Student: The target has just one tryptophan, in a helix at the site this nanobody faces. The protein is the helix-turn-helix domain of a resolvase from Eubacterium.

Target sequence: MNLEEALKEIERLNEVIKAKDEELEILRKKKNAGRPPRGASWQKTYNEFVKLYEKGLPMVEIVAKSSSSRRTCYRYKAYYESLKKEQQEKENN

Starting nanobody: QVQLQESGGGLVQAGGSLRLSCAASGNSFRYYNTGWYRQAPGKEREFVAAIGPRGGTNYADSVKGRFTISRDNAKNTVYLQMNSLKPEDTAVYYCASGGGDYWGQGTQVTVSS

Predicted complex (target, then binder):
């Protein structure tokens, strides 16, 4: 295989990858058929964050494993920490 | 790690009421959202209701006004009060928390016409 043939094969494979990414997006939308109203996605993805965070994973690893953005993961962290603070204050009183 | 056990299902006539319970183990239950889902034969599992740690609720349009979700953190339990039941509500009802990786065995709700 010469260089020209290799470059054409790389371009072809990139097109196949792009097509598969589009197919995966369609399947994700189909899987979510009948999803709950606004706010329900927050409830599931927040739970996924808490599960990883309570295991002690660093935020960079949590973001890498999450379907949520880095910004969203930090919002989840802040919310969880506020709940923990509230519970500890109740127990101390 | 949260473990969940559903109870309270049964057979009821249309217009009747049932209360489902989701009892959880573990100290972290109060920090998770908890939801109820249902699956009728031959259909995909669908969202019914959810409640957050501070008591915020969400309902599917098909159950709004008839179903009420609540939580008691002291008992590590979430409830689904189902009123004005219809035959279309017939399904296995599942409780989910902790990221949705674990579903209990479910509790059968059958509404006869």

Numbering runs sequentially along each chain, with no antibody scheme. How does the nanobody sit?

Tutor: All structures here are computed, and each change in binding is a prediction of interface quality rather than a measurement. The tryptophan is the target's W42. CDR1 lies along its helix, meeting target residues from Q43 to E54, and reaches across to Y80, L83, K84 and Q87. CDR2 rests on the target's Y79 and L83, while D101 in CDR3 pairs with the target's K51.

Student: Taking the start as the parent sequence, what do R30L in CDR1 and G99R in CDR3 do together?

Tutor: Predicted affinity is far lower. R30 hydrogen-bonds to the target's Q87, and G99 grazes its K44, N47 and E48. Leucine cannot make that bond, and arginine may be too bulky for the glycine's place. The model finds no reliable pose, so either could be responsible.

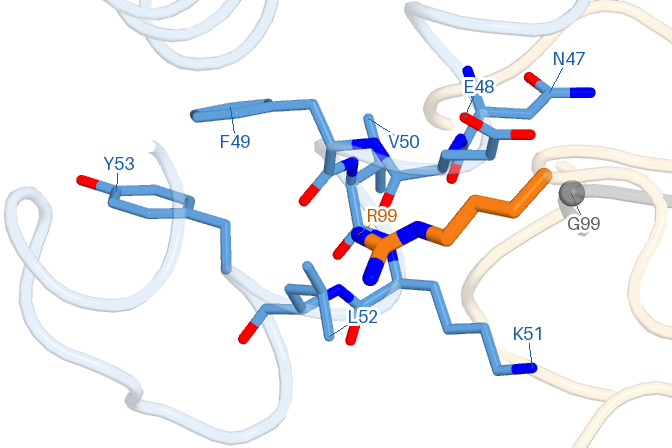
G99R laid onto the parent's pose near the target's N47, E48 and K51, with the old side chain gray, the new one orange and target residues blue. Each close-up shows one of several predicted models, with close polar atoms joined by dashes; the description keeps to bonds found in a majority of the models.

Student: What about G98I, also in CDR3?

Tutor: It is predicted to be advantageous, and becomes the parent sequence. Glycine only brushes the target's N47 and K51. In a shifted pose, isoleucine packs against the target's Q43 and K44, and its backbone hydrogen-bonds to N47. The hydrocarbon stems of those long polar residues probably offer a useful nonpolar surface. The binder's D101 gains packing on K51, though its Y31 loses touch with Q87.

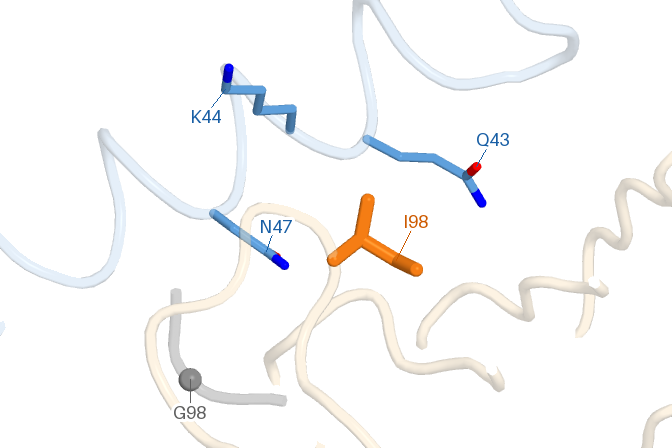
G98I beside the target's Q43, K44 and N47, with the old binder laid onto the new pose.

Student: And R54W in CDR2?

Tutor: That design is much less likely to bind, by the model. R54 lies against the target's Y79 and L83, hydrogen-bonds to S82 and forms a salt bridge with E86. Tryptophan has neither the charge nor the flexibility, which may be why no convincing pose emerges.

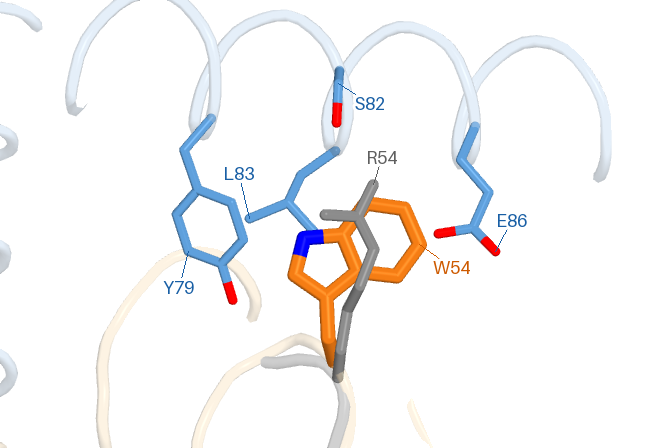
R54W with the target's Y79, S82, L83 and E86.

Student: Suppose we combine Y32R in CDR1 with N58S in CDR2.

Tutor: Predicted affinity drops. The pose shifts, but arginine keeps the tyrosine's packing on the target's N47 and V50, and replaces its hydrogen bond to E54 with a salt bridge. Position 58 skims the target's Q43 either way. A ring may fit better, though the two mutations cannot be separated.

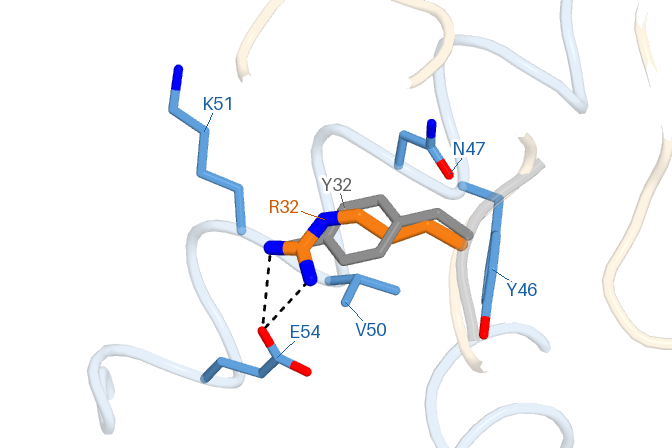
Y32R near the target's N47, V50 and E54.

Student: How does N33L fare in CDR1?

Tutor: It is predicted to be severely damaging. N33 nestles against the target's W42 and Q43, hydrogen-bonds to the Q43 backbone, and bonds to N47 through its own backbone. Leucine is similar in size but has no amide, and its placement is uncertain. The site seems to need that polar group.

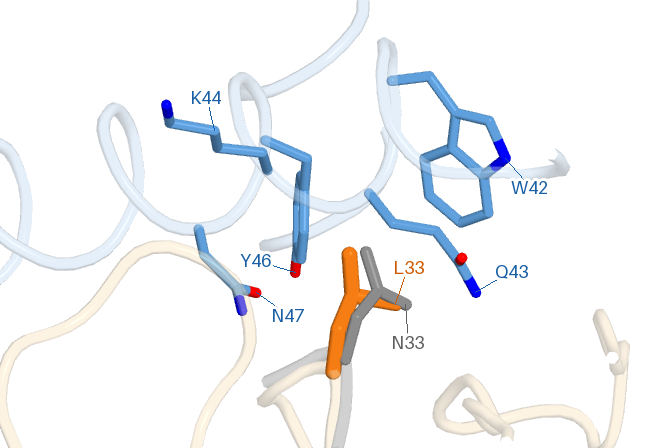
N33L laid onto the parent's pose by the target's W42, Q43 and N47.

Student: What if CDR1 takes both Y31D and N33D?

Tutor: By the model, binding is far less likely, with no dependable pose. Y31 packs against the target's Y80, L83 and K84 while its backbone bonds to Y46. Aspartate would put a charge in that largely nonpolar patch, and at 33 it cannot donate a side-chain hydrogen bond to the target's backbone. Either could matter.

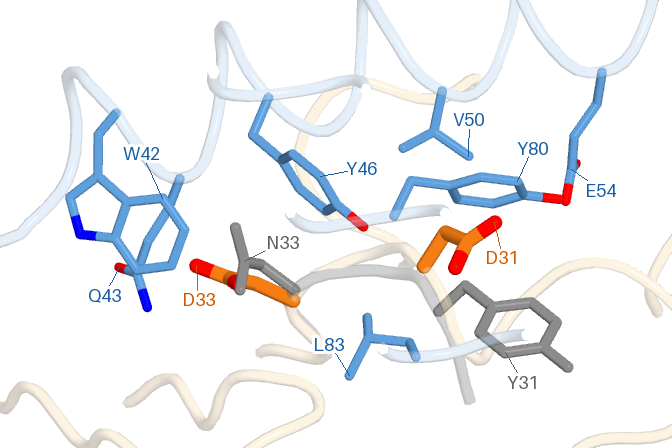
Y31D and N33D laid onto the parent's pose, with target residues including W42, Q43, Y46, Y80 and L83.

Student: What happens with I98Q?

Tutor: Predicted affinity falls steeply. The pose moves, and glutamine only brushes the target's N47, losing the backbone bond and the packing on Q43 and K44. The binder's D101 also stops packing on K51. Despite its polar neighbours, this position appears to suit a compact hydrophobic side chain.

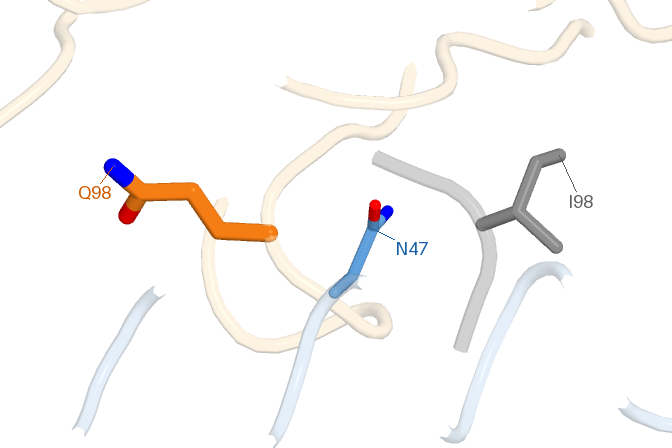
I98Q and the target's N47, with the old binder laid onto the new pose.

Student: And S28K in CDR1 paired with R54N?

Tutor: The pair is predicted to be very damaging, and the model cannot settle on a pose. In this parent, S28 hardly reaches the target's E54, so it has little to lose. Short, neutral asparagine cannot replace the salt bridge to the target's E86, making R54N the likelier cause, though it is not isolated.

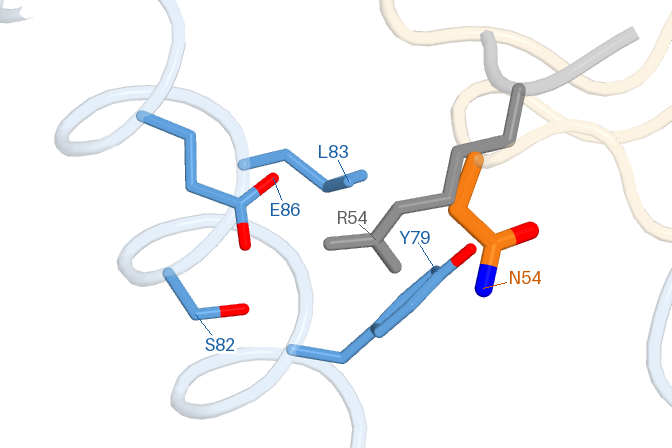
R54N with the target's Y79, S82, L83 and E86.

Student: What if R54G removes that side chain altogether?

Tutor: Predicted affinity is lower, though less so than with tryptophan. The binder shifts, and a backbone hydrogen bond to the target's Y79 replaces all the arginine's contacts. Glycine perhaps leaves room for a rearrangement that partly compensates.

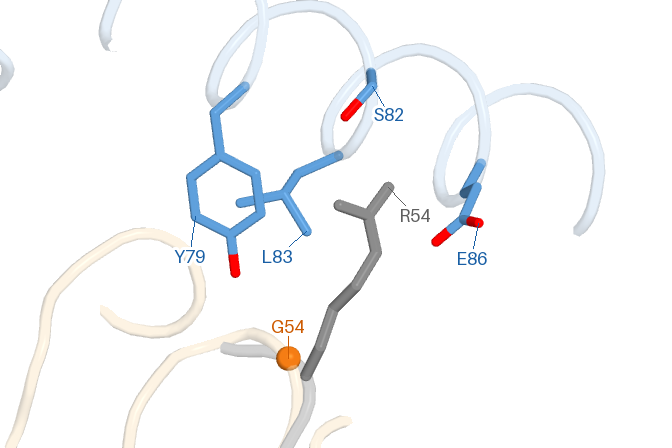
R54G near the target's Y79, S82, L83 and E86.

Student: How about N33T with I98V?

Tutor: This design is far less likely to bind, by the model, and has no trustworthy pose. Threonine may not reach the target's Q43 backbone, and valine offers less surface to Q43 and K44. Both mutations look mild, but they alter neighbouring holds on one helix, and their shares are unknown.

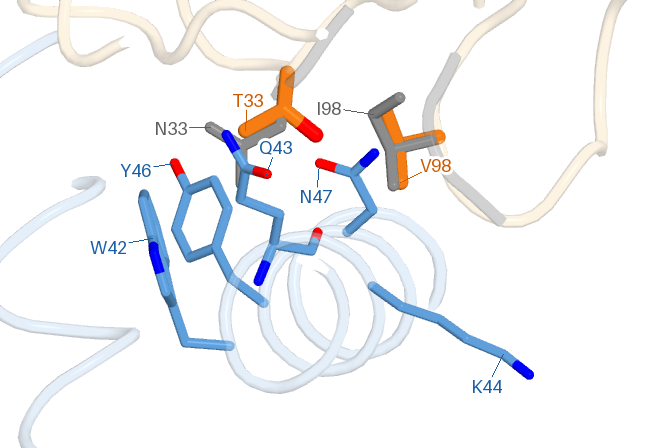
N33T and I98V laid onto the parent's pose by the target's W42, Q43, K44 and N47.

Student: What do S97N and G100S do in CDR3?

Tutor: Predicted affinity is much higher, and both join I98 in the parent sequence. Their own contacts don't explain it: position 97 still only grazes the target's N47, and 100 has no consistent partner. The pose shifts, the binder's Y32 gains packing on the target's E54, and D101 loses both its packing and its salt bridge with K51. The pair may favor a loop shape that seats the rest better.

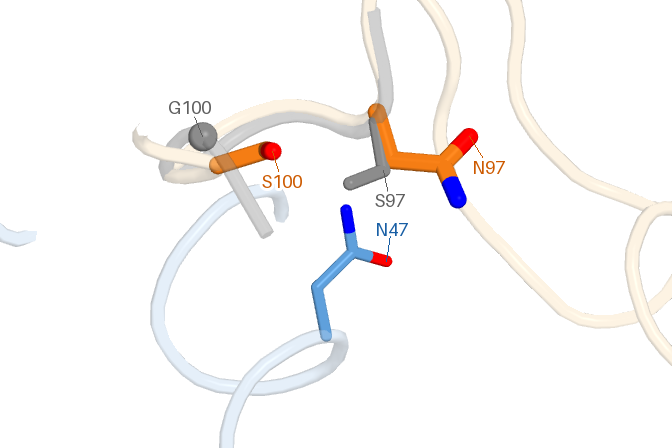
S97N and G100S with the target's N47.

Student: From there, what about R30H with Y59N in CDR2?

Tutor: They are predicted to be damaging. Histidine still touches the target's Q87 but loses the hydrogen bond, plausibly because it is shorter. Position 59 stays out of regular contact, yet the binder's neighbouring N58 loses the bond it now makes to the target's Q43. Its Y32 gains packing on K51, apparently too little to compensate. Either mutation could contribute.

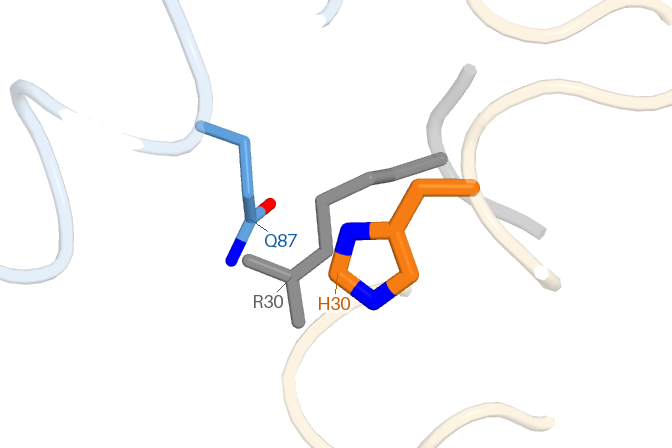
R30H beside the target's Q87.

Student: And S28Y?

Tutor: It is predicted to be tolerated, with essentially no change, so the parent keeps serine. S28 hydrogen-bonds to the target's E54 in this pose, whereas tyrosine makes no lasting contact. That bond seems dispensable.

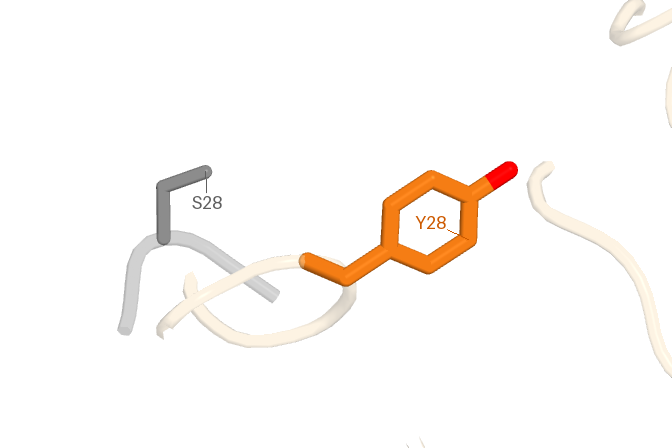
S28Y, with the old binder laid onto the new pose and no target residue close enough to draw.

Student: What does S28E do at the same spot?

Tutor: The model makes binding less likely. Glutamate presses against the target's E54, bringing negative charges together. Since tyrosine gives up the hydrogen bond harmlessly, repulsion is the more plausible cause.

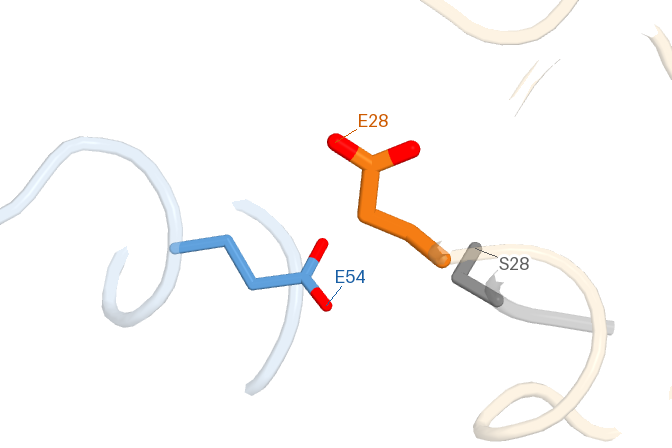
S28E next to the target's E54.

Student: How do Y31F and R54L fare together?

Tutor: Predicted affinity goes down. Phenylalanine keeps the backbone bond to the target's Y46 and the packing on Y80, L83 and K84. Leucine still covers the target's Y79 and L83 but loses the polar links to S82 and E86, and the binder's R30 loses its bond to Q87. The contacts point toward R54L, without clearing Y31F.

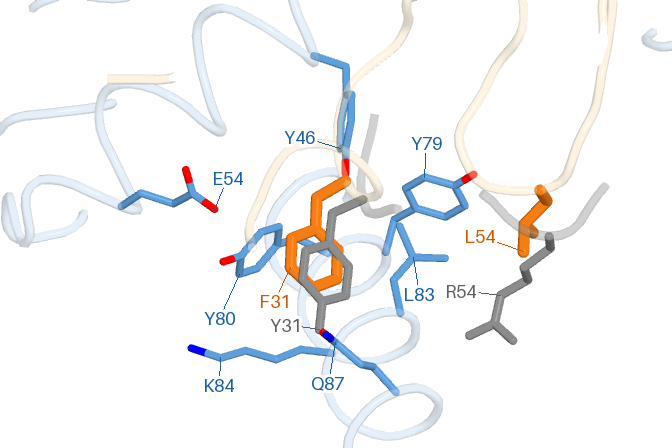
Y31F and R54L among target residues including Y46, Y79, Y80, L83 and K84.

Student: What about N58T?

Tutor: Predicted affinity is about the same, and the parent stays. Threonine merely skims the target's Q43 where asparagine hydrogen-bonds to it, so this bond probably contributes little.

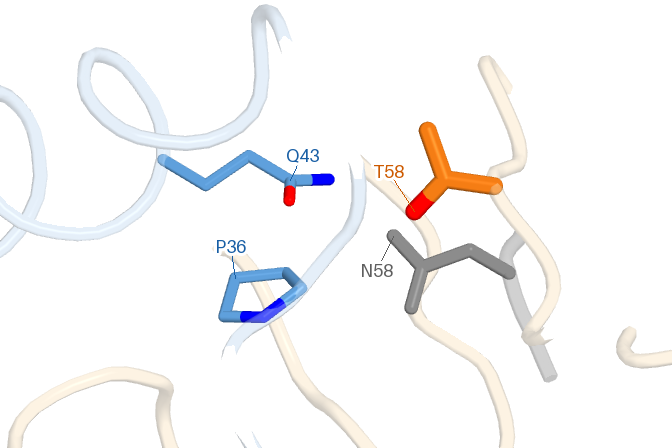
N58T near the target's P36 and Q43.

Student: Back in CDR3, what does N97G do?

Tutor: It is predicted to be damaging. Both residues only graze the target's N47, so contacts give no explanation. Glycine may loosen the loop that presents the binder's I98.

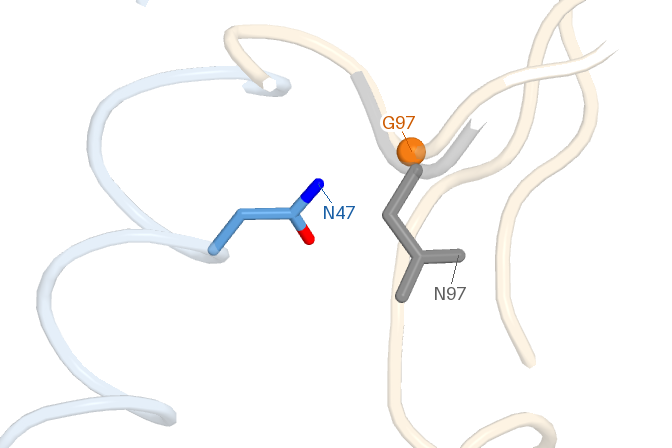
N97G with the target's N47.

Student: And N97Q?

Tutor: Predicted affinity is far lower. The slight touch on the target's N47 remains, but the binder's R54 stops packing on Y79 and its N58 loses the bond to Q43. The extra methylene may disturb how the whole binder sits.

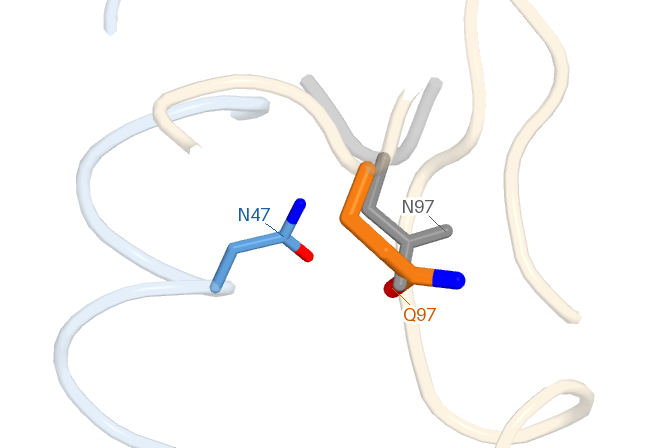
N97Q with the target's N47.

Student: What about P53I in CDR2 together with I98Y?

Tutor: That design is much less likely to bind, by the model, and cannot be placed reliably. P53 packs on the target's Y79 and L83 and may stiffen its loop, while tyrosine could be too large for the isoleucine's place against Q43 and K44. Neither is tested alone.

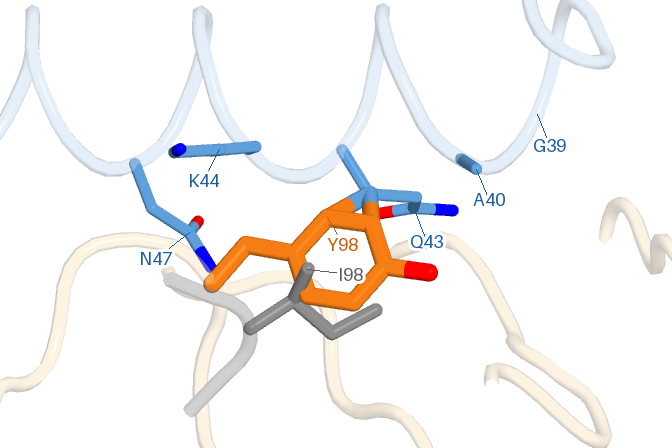
I98Y near the target's Q43, K44 and N47.

Student: Which design comes out best overall?

Tutor: The one carrying S97N, G98I and G100S. Its predicted affinity is far higher than the start's, and its modelled interface is confident.

Final sequence: QVQLQESGGGLVQAGGSLRLSCAASGNSFRYYNTGWYRQAPGKEREFVAAIGPRGGTNYADSVKGRFTISRDNAKNTVYLQMNSLKPEDTAVYYCANIGSDYWGQGTQVTVSS

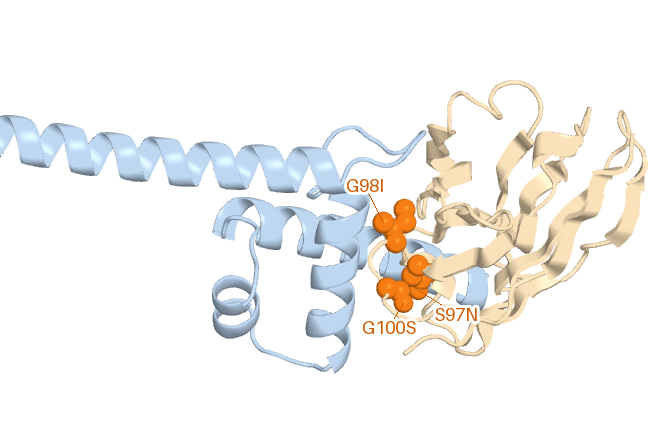
The final complex, with the target pale blue, the binder pale orange and side chains that differ from the start as orange spheres.

Student: So what does this target want from a binder?

Tutor: The predictions favor a grip on two helices. Along the one bearing W42, they favor the binder's N33 amide against the target's Q43 backbone, hydrophobic I98 on Q43 and K44, and probably Y32 over N47, V50 and E54. On the other, they favor binder R54, whose stem covers the target's Y79 and L83 while its charged tip reaches S82 and E86. The best design also keeps P53 beside it, an aromatic ring at 31 and R30 bonding to the target's Q87, though these are only changed in pairs.

Within CDR3, the predictions favor asparagine at 97, alongside S100, probably for loop shape. Binder positions 28 and 58 allow some freedom. Avoid a negative charge beside the target's E54, leucine at the binder's 33, glutamine at 97 or 98, glycine at 97, and giving up the arginine at 54.